Designing a minibinder against a chagasin domain protein

The target was the proteinase inhibitor I42 chagasin domain-containing protein from a Chloroflexota bacterium: MTFSVSPSTAPPSPTGSIRPVSAGKGFGLIPDQDGQVVMVDADTDIIRLVLDDGWTWNVTADSAYLRLSSFGPLYGNGFTAQYWTFKLLQTGETKVSATGTPSCRSVSPPCDQPDRLYSVTIQTR

The starting design was an 89-residue minibinder: QPLLLLPPLDGPPSIWSFLIPYKIDGKKRTAKLKVKFDQKDPNKPPTVKLRFEGSSEDNEIEVPVEEFMKYPYASEFVAANKKELEKKQ

Co-folded model of the target and the binder:
Amino acid sequence: MTFSVSPSTAPPSPTGSIRPVSAGKGFGLIPDQDGQVVMVDADTDIIRLVLDDGWTWNVTADSAYLRLSSFGPLYGNGFTAQYWTFKLLQTGETKVSATGTPSCRSVSPPCDQPDRLYSVTIQTR
Amino acid sequence: QPLLLLPPLDGPPSIWSFLIPYKIDGKKRTAKLKVKFDQKDPNKPPTVKLRFEGSSEDNEIEVPVEEFMKYPYASEFVAANKKELEKKQ
């Protein structure tokens, strides 16, 4: 199954104090893994993708391996980004892909920034 | 909140790995950053403990979560804290 979501419509990220964490493992993906094959431990519970703000991202993943559990903006001091959190459903090889349309293309006058692509292959073991 | 509809029994994972592009002496490498979230006392600000996989546990640093979250990418945190993460023992 694939998803098509706009981060501008997503609920905000949790703010303030983080509620108690649980035992478990997460793996963080950032733009630097574009085009790469990454090795992820098979006992990983959550994979989180973080991408640049300024684009409307359409993120896709194979629902046999990854279930989108949350997504939204990620705010820091002087920056914003966007995140997608997936539960890892089974081990194997799977791909996360995204197409970014510049947000400024939706305003008047529209910018002419190009689309962006992101793709990462996840191998679990 | 993004997690408001989930059962309250589990919080977010406490142990994270990030792959960080990294240059040493002009050579490109990829390092794995291990990040452990710790909230021992719910009445105190939570912290994270961070070190590169394969480095000494004595190189582990501990910072408030608020400081770590100033950076949208873990690679930017690493760039700002390189000295502390690479100190020798």
């Amino acid at each position: 199954m694939t998803f098509s979501v706009s981060p501008s419509t997503a609920p905000p990220s949790p703010t303030g104090s983080i509620r108690p964490v649980s035992a478990g493992k997460g793996f963080g993906l950032i733009p630097d893994q574009d085009g790469q094959v990454v090795m992820v431990d098979a006992d990983t519970d959550i994979i989180r993708l973080v991408l640049d703000d300024g684009w409307t991202w359409n993120v896709t993943a194979d629902s046999a391996y990854l279930r989108l559990s949350s997504f939204g903006p990620l705010y820091g001091n002087g920056f914003t980004a966007q995140y997608w959190t997936f539960k890892l459903l089974q081990t194997g090889e799977t791909k996360v892909s995204a197409t970014g349309t510049p947000s400024c293309r939706s305003v008047s006058p529209p910018c002419d920034q190009p689309d962006r692509l992101y793709s990462v292959t996840i191998q679990t073991r | 909140q993004p997690l408001l509809l989930l059962p309250p029994l589990d919080g977010p994972p406490s142990i994270w790995s990030f792959l960080i592009p990294y240059k040493i002496d002009g050579k490109k490498r990829t390092a794995k950053l291990k990040v452990k979230f710790d909230q021992k006392d719910p009445n105190k600000p939570p912290t994270v403990k961070l070190r590169f996989e394969g480095s000494s546990e004595d190189n582990e640093i501990e910072v408030p979560v608020e400081e770590f979250m100033k950076y949208p990418y873990a690679s930017e945190f690493v760039a700002a804290n390189k000295k502390e993460l690479e100190k020798k023992q």

All structures and binding outcomes here were predicted by computer, and none was measured.

The site centred on the target's strand from K25 to G28. Binder I15 and S17 made backbone hydrogen bonds along it, as neighbouring strands do in a sheet, and binder S14 bonded to the preceding target loop at S22 and G24. Binder P13 and W16 packed over the strand and reached target I46, with W16 also meeting target R48. Farther along, binder L19 and P21 lay against target Q33 and D32, respectively. A script chose the swaps and made each mutant from the current lead, which at first was the starting design.

The short version for P12K/F18N: likely much worse binding. Binder P12 had grazed target V21 and S22 from a loop, while F18, on the binder's first strand, had rested against target G28. The mutant could not be placed on the target with confidence. Asparagine offers less packing surface than phenylalanine and is less at home in a strand, which may have mattered, but the two swaps could not be judged separately.

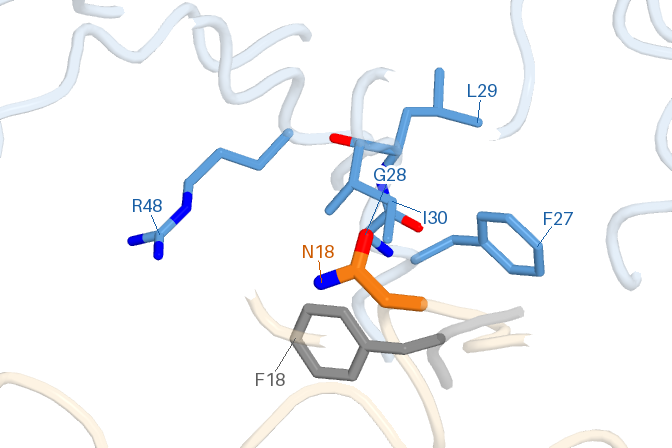
F18N, with the mutant laid onto the earlier pose near target F27, G28 and I30; the old side chain is gray, the new one orange and the target's residues blue. The close-ups each come from a single predicted structure, whose polar contacts are dashed; the discussion ignores those that don't recur across predictions.

The S75L mutant was expected to bind about as well as the current lead. In the binder's second helix, the serine had only brushed target I30. The pose shifted, and the leucine brushed target D32 instead. The larger, nonpolar side chain apparently found little to bury itself against, and it was not kept.

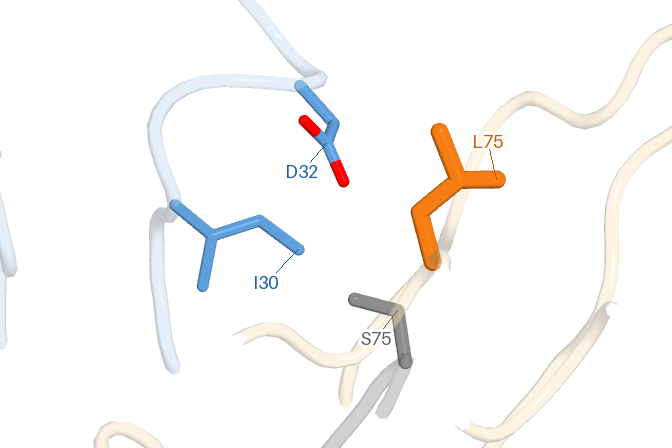
S75L, shown with target I30 and D32.

S75V was predicted to have little effect on binding. The valine made no lasting contact in place of the serine's faint one with target I30, although a shift in pose brought binder L3 against target F79. Together with the leucine result, this suggested that position 75 contributed little to the interface. The serine stayed.

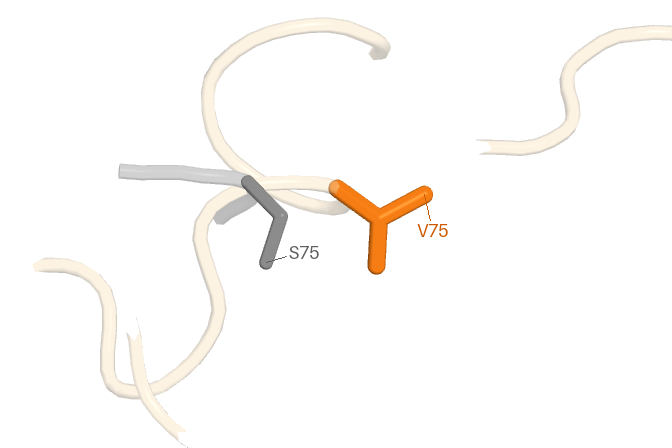
S75V, with the old binder laid onto the new pose and no target residue near enough to draw.

Predicted affinity after S14I/P21N was sharply reduced. Binder S14, just before the first strand, had hydrogen-bonded to the backbone of target S22 and G24, and binder P21 had leaned on target D32. No reliable pose emerged for the mutant. Isoleucine lacks serine's hydroxyl, and asparagine lacks the ring with which proline restrains the backbone, so either swap could have unsettled an end of the paired segment.

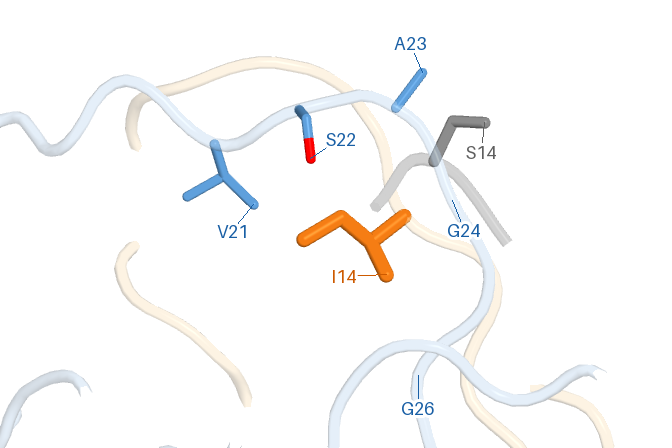
S14I beside target V21, S22, A23 and G24.

For G11S/P12A, the likely result was no real change in binding. These binder loop residues had skimmed the target's P20 to S22 stretch, and their replacements skimmed only target P20. The pose moved, and binder P7 settled against target R48. The loop seemed to tolerate small side chains here without profiting from them, and neither swap was retained.

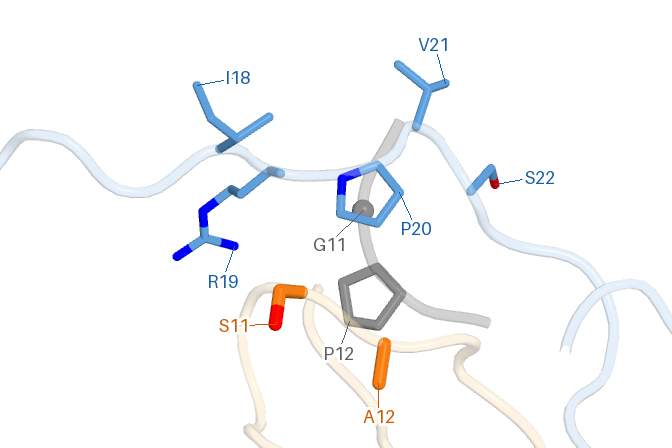
G11S/P12A alongside the target loop from I18 to S22.

The P21M mutant was expected to bind far less tightly than the current lead. The proline, on the binder's first strand, had packed against target D32; with methionine there was no trustworthy pose to inspect. A long, flexible side chain may have been a poor substitute for a compact, rigid ring. Losing the proline could therefore also have been enough to explain S14I/P21N, although that did not clear S14I.

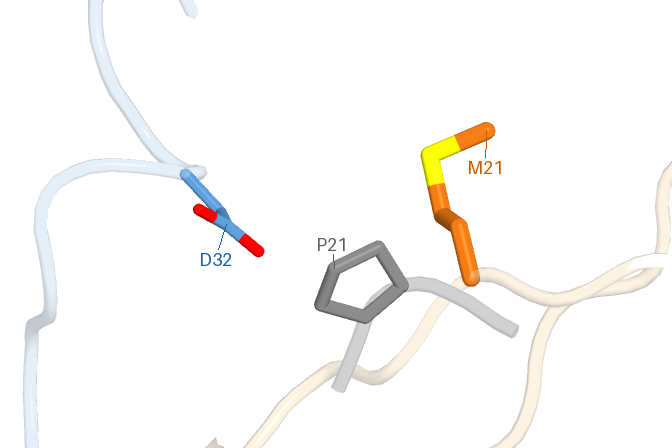
P21M near target D32, with the mutant laid onto the earlier pose.

I15E/F18N was predicted to weaken binding severely. Both positions lay on the binder's first strand, where I15 had made backbone hydrogen bonds with target G24 and G26, and F18 had covered target G28. The mutant's placement was too uncertain to yield contacts. Glutamate can make the same backbone bonds, so the trouble may have come from trading strand-favouring, hydrophobic residues for polar ones. F18N had now appeared in two poor mutants, but never alone.

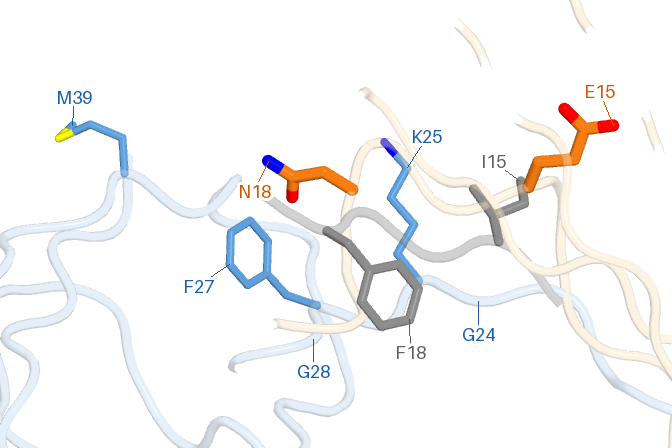
I15E/F18N, with the mutant laid onto the earlier pose near target G24, K25, F27 and G28.

Computed affinity after W16F fell steeply. The binder's tryptophan had spread across target G26, F27, I46 and R48, whereas the phenylalanine mutant had no dependable pose. Glycine leaves a strand's surface exposed, and the broad double ring of tryptophan plausibly covered that space while reaching the side chains beyond. Being aromatic was evidently not enough. The starting design remained the lead.

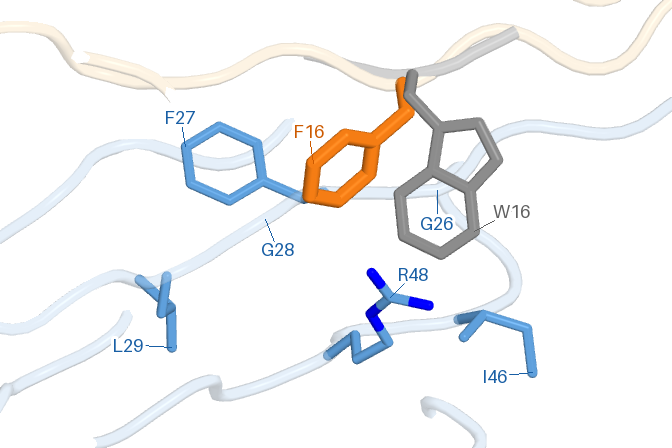
W16F, with the mutant laid onto the earlier pose among target G26, F27, I46 and R48.

In short, P12E likely gave better binding. Where the binder's loop proline had merely grazed target V21 and S22, the glutamate formed a salt bridge with target R48, and the pose shifted. Pairing with the arginine's positive charge was the probable benefit. That reading fitted the earlier double mutants, in which alanine here accompanied no change and a positive lysine accompanied a large loss. P12E was carried forward as the current lead.

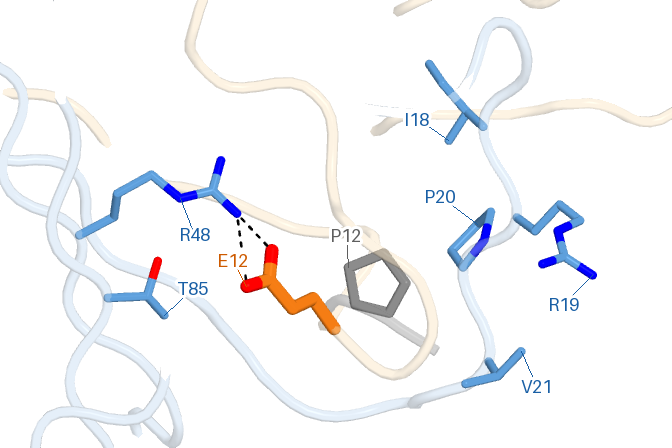
P12E with target R48, T85 and the loop from I18 to V21.

The F37W/Q39E mutant was expected to bind far more tightly than the current lead. On the binder's second strand, F37 had lightly touched target I18, and the tryptophan held no steady contact. In the following loop, binder Q39 had skimmed target S17 and I18, whereas the glutamate packed against target S22 and hydrogen-bonded to its backbone. The pose also shifted: binder Q1 reached target F79 and binder L3 reached target P31 and L51, while binder L19 stopped packing against target Q33.

The glutamate had the more visible role, but the tryptophan might have helped by reshaping the binder, so the credit belonged to the pair. Both swaps joined P12E in the lead.

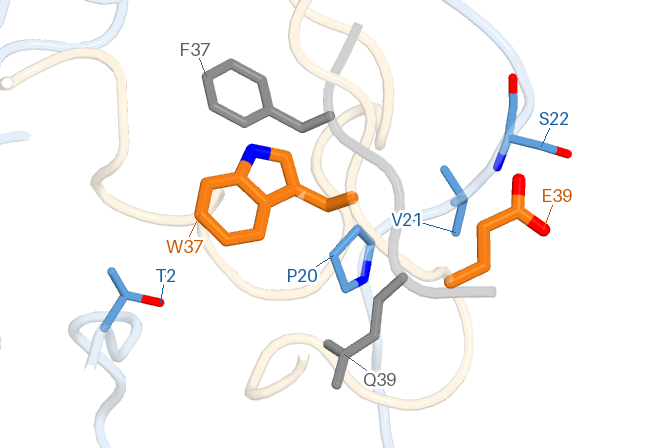
F37W/Q39E, with the old binder laid onto the new pose near target P20, V21 and S22.

D10R weakened predicted binding. The binder's loop aspartate had sat at the fringe of target I18 and R19, and the arginine found no stable partner. Binder P8 and S14 also came off target P20, and binder G11 lost its backbone hydrogen bond with target R19. A positive charge beside that target arginine may have pushed the loop away. The aspartate was retained.

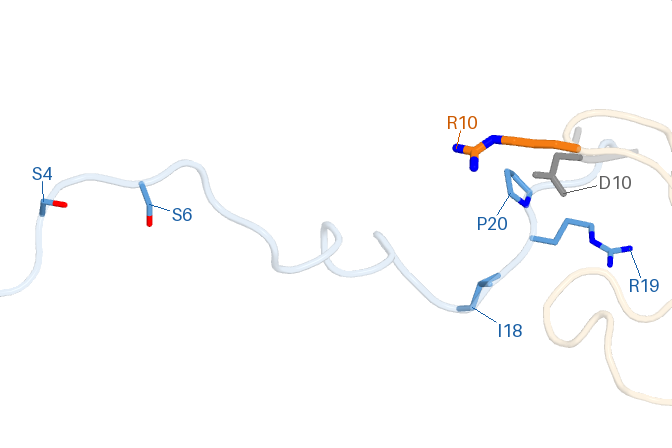
D10R near target I18, R19 and P20.

Modelled affinity after P2R was greatly reduced. The proline, near the binder's N terminus, had made no persistent contact, while the arginine packed against target F79. Binder Q1 left that ring and hydrogen-bonded to target D52. Farther along, binder P8 again lost target P20, and binder G11 lost its backbone bond to target R19. The proline may have helped shape the whole loop, although the contacts did not fully explain so large a drop.

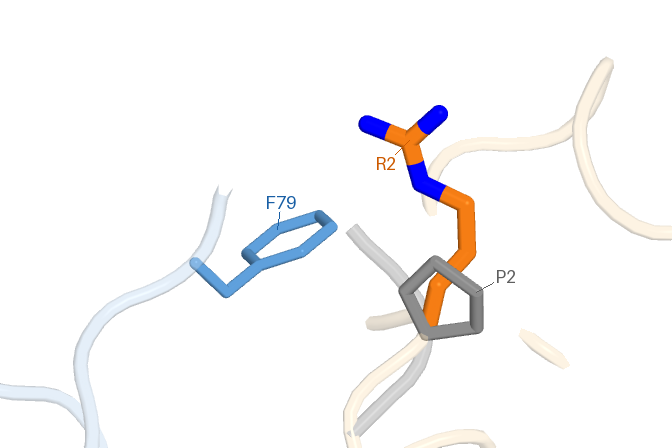
P2R beside target F79.

The short version for M69L: likely no change in binding. The methionine, in the binder's first helix, had only just reached target N77, and the leucine had no lasting contact. There seemed to be little to lose at this peripheral position, and the lead stood.

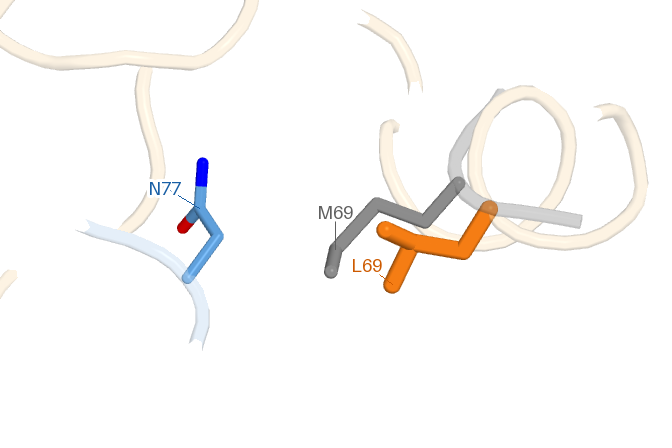
M69L, shown with target N77.

The M69A mutant was expected to bind about as tightly as the current lead. Alanine also gave up the faint contact with target N77. Elsewhere, binder L6 lost a backbone hydrogen bond to target R48 and binder S14 lost its packing against target P20, apparently at little cost. Position 69 seemed not to need bulk, but with nothing gained, the methionine stayed.

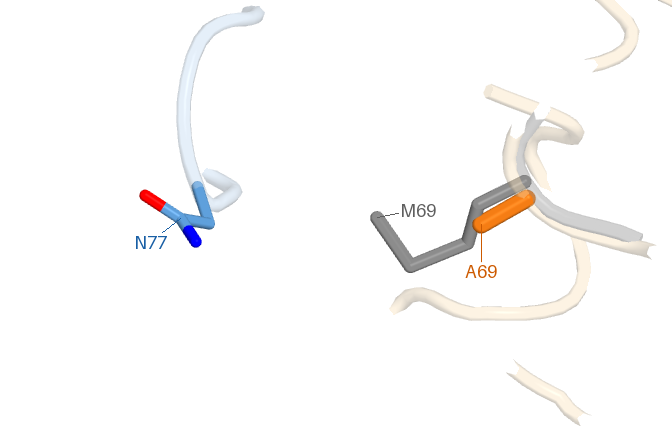
M69A, shown with target N77.

L4Y was predicted to improve binding. In the binder's N-terminal loop, the leucine had packed against target I30. Tyrosine kept that contact, added packing against target D32, and hydrogen-bonded to target D32 and Q33. A ring tipped with a hydroxyl probably suited this boundary between nonpolar and polar surface.

Other contacts rearranged too. Binder L3 moved from target P31 and L51 to I30, binder W16 gained target G28, binder L19 gained target Q36, and binder Q1 left target F79. This mutant became the current lead.

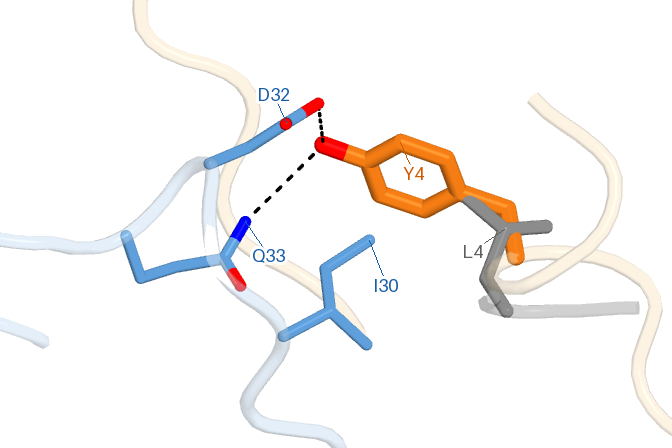
L4Y with target I30, D32 and Q33.

Predicted affinity after S17N/E39Q dropped a long way. On the binder's first strand, the asparagine kept serine's backbone bonds with target G26 and G28 and its packing against target F27. Binder E39 had by then been packing against target V21 and A23, with a backbone bond to V21, but the glutamine had no steady hold. Binder L3 lost target I30 and binder Y4 lost target D32, and new packing by binder I15, F18 and L19 evidently did not compensate.

The result was consistent with a preference for glutamate at position 39, although asparagine in the middle of the paired strand could also have been responsible. Neither swap was kept.

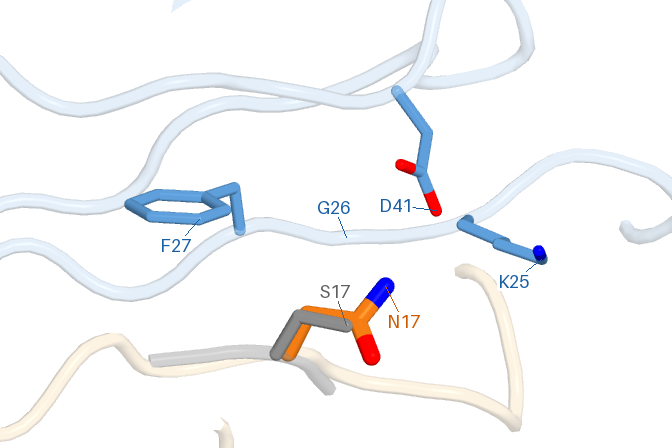
S17N near target K25, G26, F27 and D41.

The best design overall carried L4Y/P12E/F37W/Q39E and was predicted to bind far better than the start, with a confidently modelled interface. Its sequence was: QPLYLLPPLDGEPSIWSFLIPYKIDGKKRTAKLKVKWDEKDPNKPPTVKLRFEGSSEDNEIEVPVEEFMKYPYASEFVAANKKELEKKQ

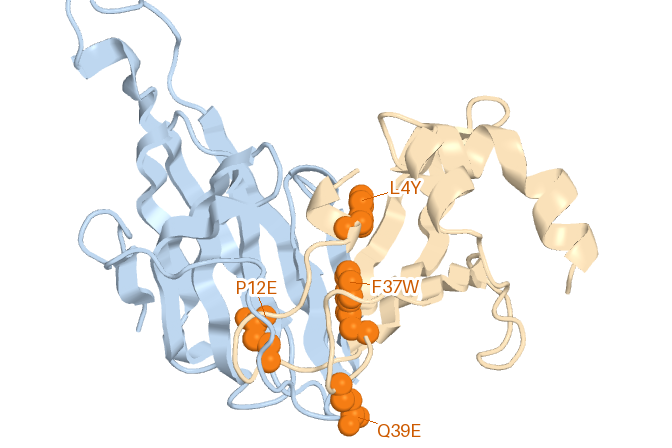
The whole final complex, with the target pale blue, the binder pale orange and the side chains changed by L4Y/P12E/F37W/Q39E as orange spheres.

For this target, the predictions favoured a binder strand paired through I15 and S17 with target G26 and G28. That strand did best with a broad tryptophan at position 16, reaching target I46 and R48, and a proline at 21. Around this core, they favoured a glutamate at binder position 12 to meet target R48, and a tyrosine at 4 to span target I30, D32 and Q33. Binder W37 and E39 were favoured as a pair, with E39 lying against the target's V21 to A23 loop. Binder L3, L6 and L9 also covered a hydrophobic patch made of target V50, L74, F79 and Y83, although no swap tested them.

The predictions argued against shrinking binder W16, replacing P21, or putting arginine at positions 2 and 10. Less certainly, because the swaps came in pairs, they disfavoured lysine at binder position 12, isoleucine at 14, glutamate at 15, asparagine at 17 or 18, and a return to glutamine at 39. The swaps tried at helix positions 69 and 75 made little difference, and predicted binding rested mainly on the binder's paired strand and the loops beside it.